The target is a DUF6415 family natural product biosynthesis protein from Streptomyces sp. NBC_01511: MRASASLMIGDDATSPTGAELDLLILQLRGHLNLLISELDDRDDPRARAGLGEARRRLSAGPSSLGPLRHAECLARSVQALCTHAERLAVTR

The starting binder is a nanobody of 116 residues: QVQLVESGGGLVQPGGRLRLSCAASGFTSRKIYMQWYRQSPGTERELVAAIGTSNDWTDYGDSVKGRFTISRDNAKTTVYLEMNSLKPEDTATYYCSALTLSSTYWGRGTQVTVSS

The site is largely helical, running from target Asp22 to Asp41, with Met1 and Leu58 alongside, and it mixes leucines with polar and charged side chains. Numbering is sequential along each chain and follows no antibody scheme. All structures and changes in binding here are computed predictions, not measurements.

What happens with Thr53Ser and Thr58Ile in CDR2, where Thr53 makes a backbone hydrogen bond to target Asn33 and Thr58 has no lasting contact? Predicted binding is essentially unchanged, so the start remains the running best. Ser53 only grazes target Asn33 and Ser37, and Ile58 finds no partner, suggesting that the bond matters little.

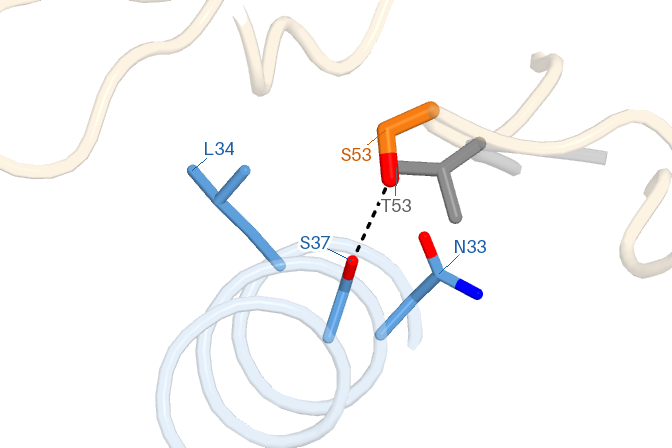
Thr53Ser near target Asn33, Leu34 and Ser37, with the old side chain gray, the new one orange and target residues blue. Dashes in these pictures mark polar contacts in a single prediction; the discussion ignores those that don't recur across predictions.

How about Tyr33Phe in CDR1 with Leu99Tyr in CDR3, when Tyr33 rests on target Gly30, Asn33 and Leu34, and Leu99 on target His31 and Leu34? This mutant is a poorer predicted binder. The model cannot place it reliably, so its contacts offer no explanation.

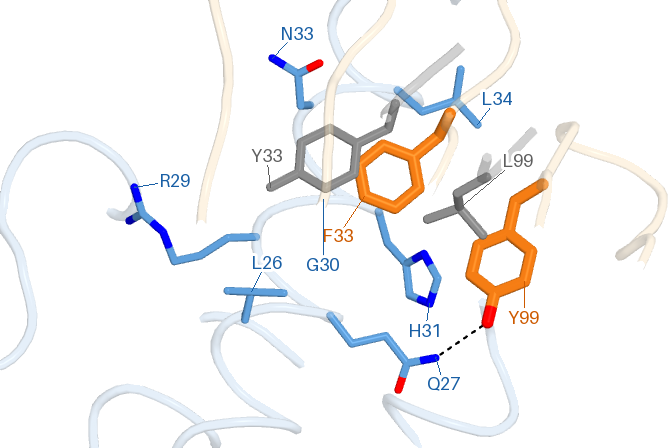
Tyr33Phe and Leu99Tyr near target Gly30, His31, Asn33 and Leu34.

What if that same tyrosine takes the edit Tyr33Val, alongside Ser54Asp at a CDR2 position with no steady contact? Predicted binding is improved, and both edits are carried forward. Val33 lies against target Leu34 and Asp54 brushes target Ser37, while binder Trp57 gains target Gly30 and binder Lys31 leaves target Glu38. Valine may let Trp57 settle closer, but either edit could be responsible.

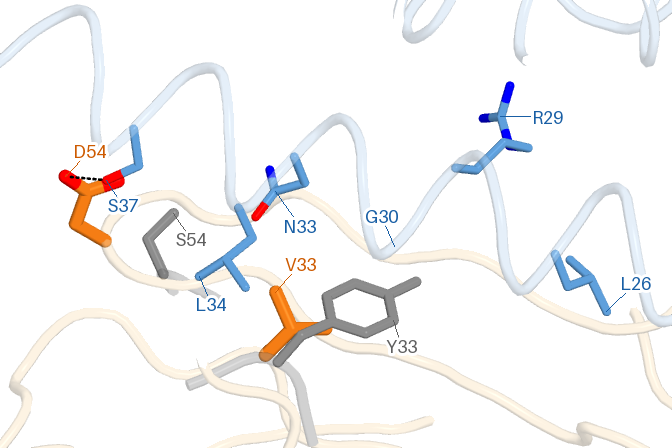
Tyr33Val and Ser54Asp near target Gly30, Asn33, Leu34 and Ser37.

With Val33 now on target Leu34, what does Val33Arg do? The predicted effect is about neutral, and valine stays. Arg33 reaches target Gly30 as well as Leu34, but binder Trp57 loses target Arg29 and Gly30, so gain and loss may cancel.

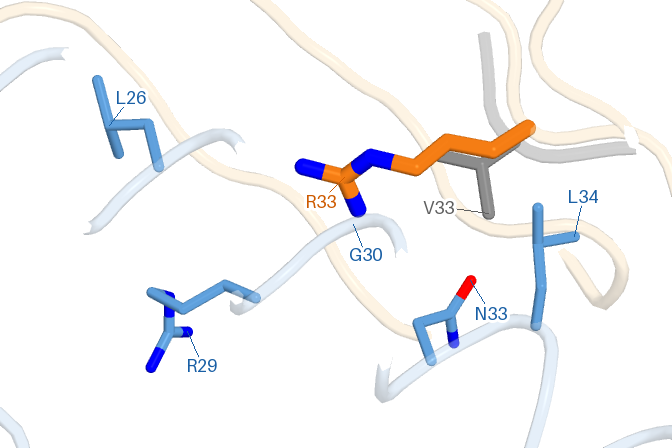
Val33Arg near target Arg29, Gly30, Asn33 and Leu34.

How do Arg30Lys and Leu99Ile fare, given that Arg30 in CDR1 has no steady partner and Leu99 touches target His31 and Leu34? Predicted binding is reduced. Lys30 is also unengaged, and Ile99 keeps only target His31, although binder Lys31 and Tyr37 pick up target Glu38 and Leu23, respectively. Isoleucine branches nearer the backbone and may cover target Leu34 less well, but its effect is not isolated.

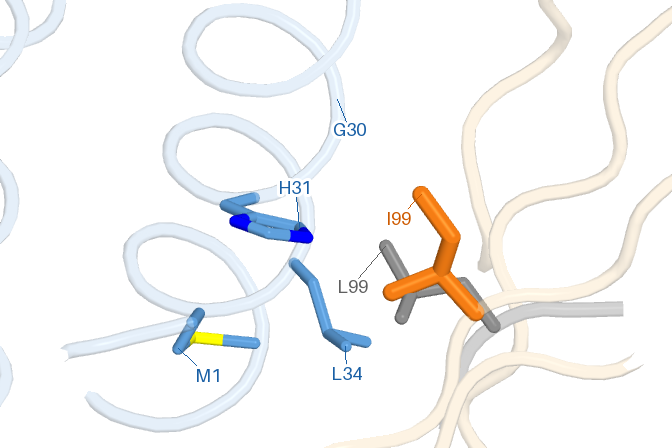
Leu99Ile near target Met1, Gly30, His31 and Leu34.

Trp57 in CDR2 lies across target Arg29, Gly30, Asn33 and Leu58, so what follows from Trp57Phe? The mutant is a better predicted binder and becomes the running best. Phe57 touches the same residues, so the contacts alone do not explain the gain. Perhaps the smaller ring fits more easily where glycine leaves the target helix open.

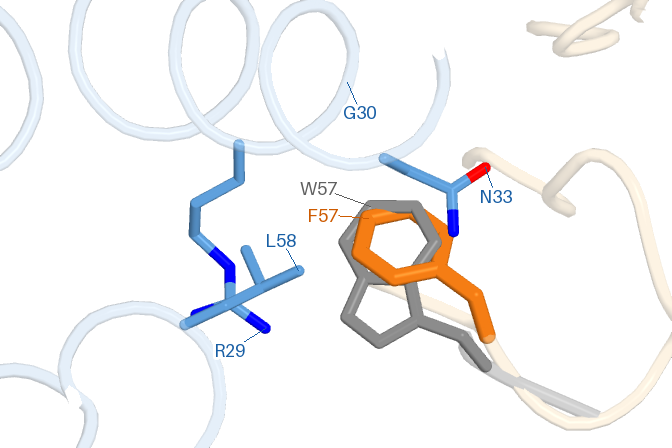
Trp57Phe among target Arg29, Gly30, Asn33 and Leu58.

And if Phe57Asn puts a small amide on that same patch? By the model, this mutant is far less likely to bind. No dependable placement emerges, but a short polar side chain probably cannot replace the ring's broad nonpolar surface.

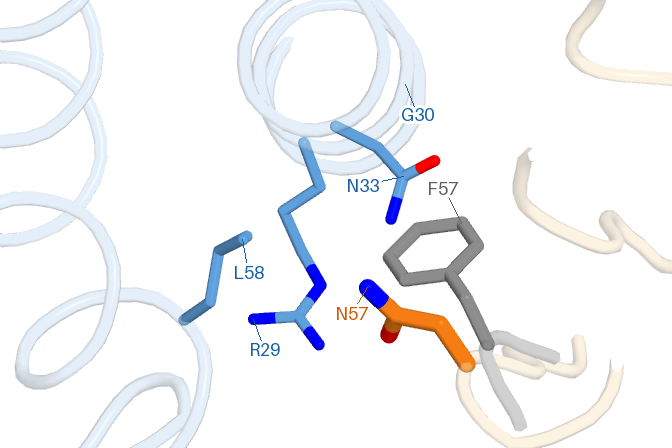
Phe57Asn among target Arg29, Gly30, Asn33 and Leu58.

What of Asp59Leu, at a CDR2 residue that leans on target Leu26 and Arg29 and forms a salt bridge with the latter? The predicted effect is strongly negative. The mutant's position on the target is uncertain, but leucine cannot pair with arginine's charge, which is a likely cost.

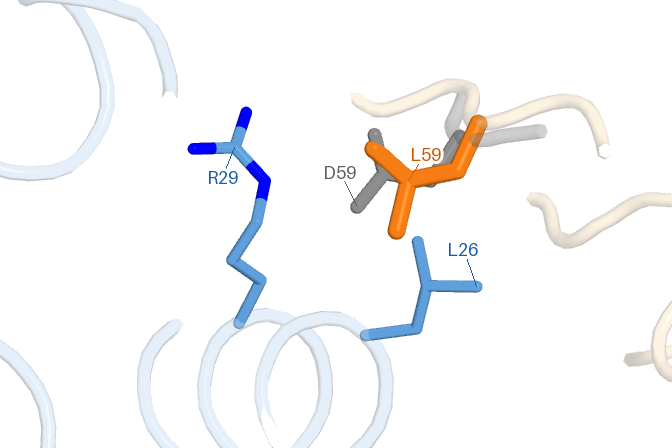
Asp59Leu beside target Leu26 and Arg29.

Gly52 in CDR2 only just reaches target Asn33, so what comes of Gly52Asn? Predicted binding is greatly reduced. Asn52 sits against target Asn33 and hydrogen-bonds to its backbone and to target Ser37. However, binder Lys31 loses its bond to that serine, framework Tyr37 loses one to target Gln27, and Phe57 leaves target Arg29. The added side chain may push the surrounding interface out of position.

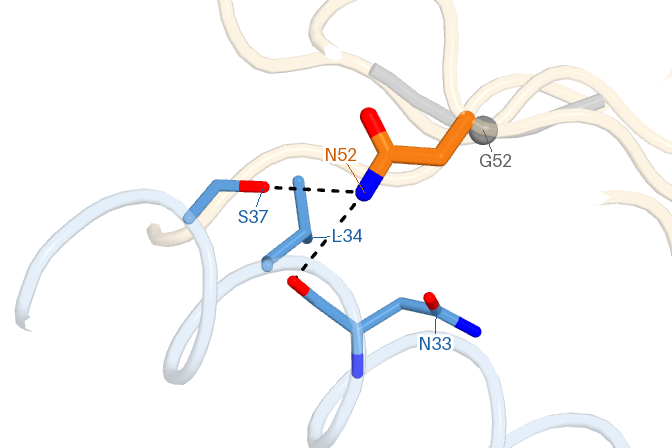
Gly52Asn near target Asn33, Leu34 and Ser37.

What does Lys31His do in CDR1, where lysine touches and hydrogen-bonds to target Ser37 and forms a salt bridge with target Asp41? The predicted effect is positive, and the edit joins the running best. Binder His31 hydrogen-bonds to the backbone of target Ser37 and to Asp41, and rests against both of them and Glu38. A compact polar ring seems to fit well enough to outweigh the lost salt bridge.

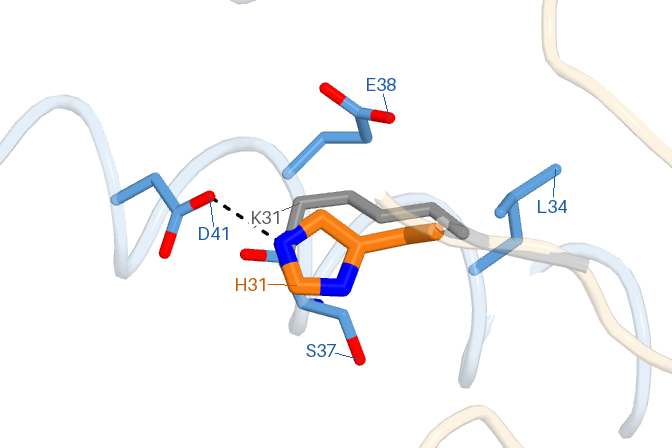
Lys31His near target Leu34, Ser37, Glu38 and Asp41.

With histidine in place, how does Gly52Arg fare at the glycine that skims target Asn33? It is a much poorer predicted binder. Arg52 hydrogen-bonds to target Asn33 and Ser37, while binder Phe57 loses target Leu58. As with asparagine, new bonds come with a disturbed Phe57, which suggests there is little room here.

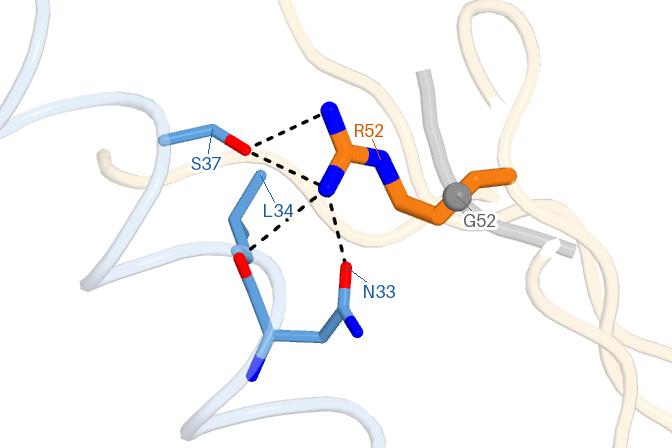
Gly52Arg near target Asn33, Leu34 and Ser37.

What if Val33Tyr and Phe57Asn come together, replacing the valine on target Gly30 and Leu34 and the ring on target Arg29, Gly30, Asn33 and Leu58? Predicted binding is sharply reduced. Tyr33 regains its original contacts, but Asn57 offers only a hydrogen bond to target Asn33, and binder Asp59 slips off target Leu26. Since Phe57Asn was also damaging alone, the missing ring is the likelier cause.

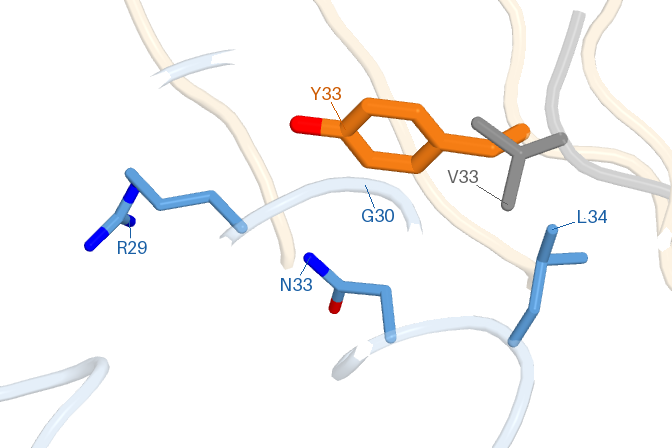
Val33Tyr near target Arg29, Gly30, Asn33 and Leu34.

How about Asp59Gln with Leu101Trp, when Asp59 pairs with target Arg29 and Leu101 in CDR3 nestles among target Met1, Leu34, Leu35 and Glu38? The model makes this mutant much less likely to bind. Gln59 hydrogen-bonds to target Arg29 and the Leu26 backbone but forms no salt bridge, while Trp101 trades target Leu34 for Ala85. Lost charge, added bulk or both could be to blame.

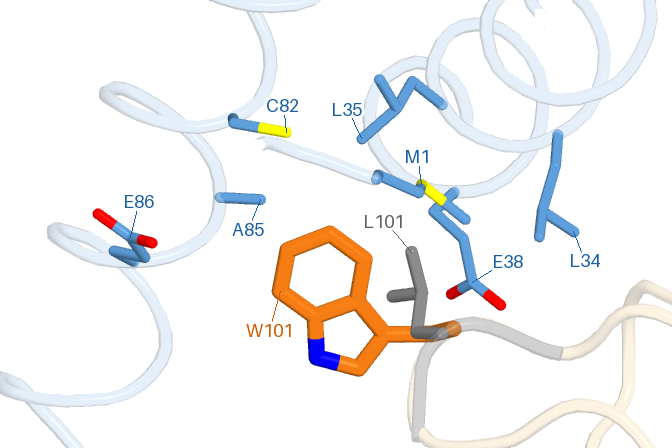
Leu101Trp near target Met1, Leu34, Leu35, Glu38 and Ala85.

What follows from Arg30Val and Thr100Asp, now that Arg30 forms a salt bridge with target Asp41 and Thr100 in CDR3 grazes target Met1 and Leu34? The predicted effect is large and negative, and the model settles on no reliable arrangement. Both edits make the binder more negative, which may be unwelcome near target Glu38 and Asp41.

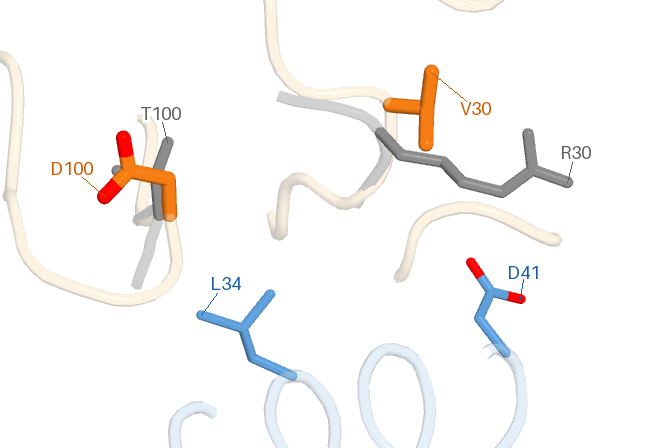
Thr100Asp and Arg30Val, laid onto the earlier design's pose, with target Leu34 and Asp41.

And Thr100Lys alone, at that threonine lightly touching target Met1 and Leu34? This mutant is a poorer predicted binder. Lys100 makes the same faint contacts, and binder His31 and Asn55 gain hydrogen bonds to target Ser37 and Asn33, respectively. The contacts do not explain the decline.

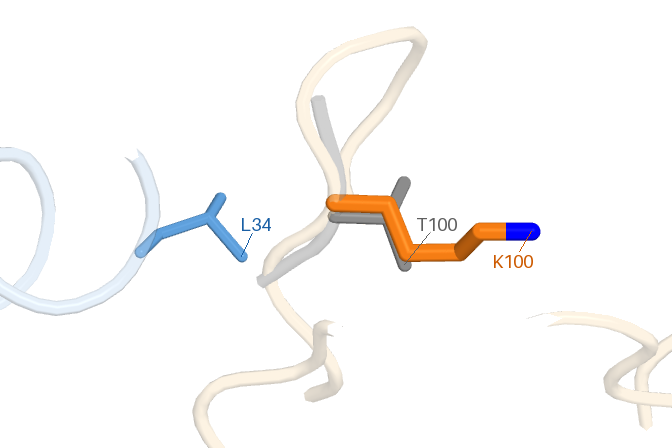
Thr100Lys beside target Leu34.

What do Phe57Leu and Leu101Lys do, with Phe57 spanning target Arg29, Gly30, Asn33 and Leu58, and Leu101 against target Met1, Leu34, Leu35 and Glu38? Predicted binding is greatly reduced. Leu57 retains only target Leu58, and Lys101 merely brushes target Met1, Leu34 and Glu38, forming no salt bridge. Thinner nonpolar packing at either position could account for the result.

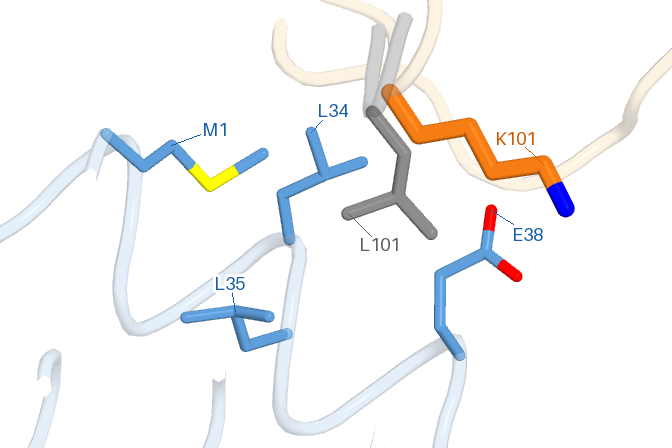
Leu101Lys near target Met1, Leu34, Leu35 and Glu38.

The overall best design carries Tyr33Val, Ser54Asp, Trp57Phe and Lys31His. It is a far better predicted binder than the start, and its interface is modelled with confidence.

Its sequence is: QVQLVESGGGLVQPGGRLRLSCAASGFTSRHIVMQWYRQSPGTERELVAAIGTDNDFTDYGDSVKGRFTISRDNAKTTVYLEMNSLKPEDTATYYCSALTLSSTYWGRGTQVTVSS

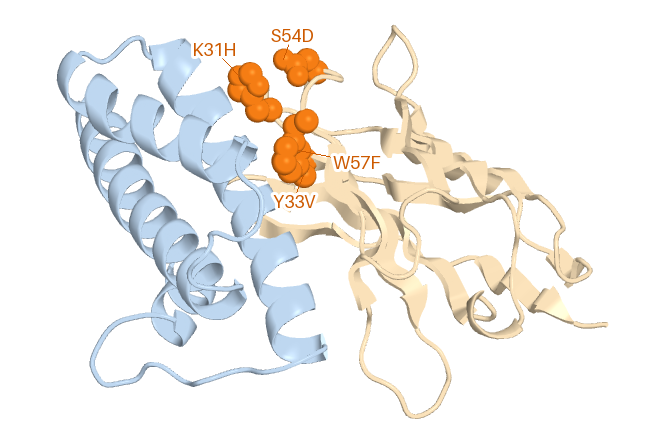
The whole final complex, with the target pale blue, the binder pale orange and the side chains that differ from the start as orange spheres.

So what does this target want from a binder? The predictions favor an aromatic ring at binder position 57, phenylalanine over tryptophan, across target Arg29, Gly30, Asn33 and Leu58. They favor aspartate at 59 to pair with target Arg29, histidine over lysine at 31 against target Ser37, Glu38 and Asp41, and glycine at 52. At position 33, valine and arginine serve about equally over target Leu34. Evidence from paired edits, which is less direct, supports keeping Leu99 and Leu101 around that same target leucine, and Arg30 facing target Asp41.

The predictions argue against a small polar residue at 57, an uncharged one at 59, added bulk at 52 and probably charge of either sign at 100. Across this site, they tend to favor preserving close packing over adding hydrogen bonds that disturb it.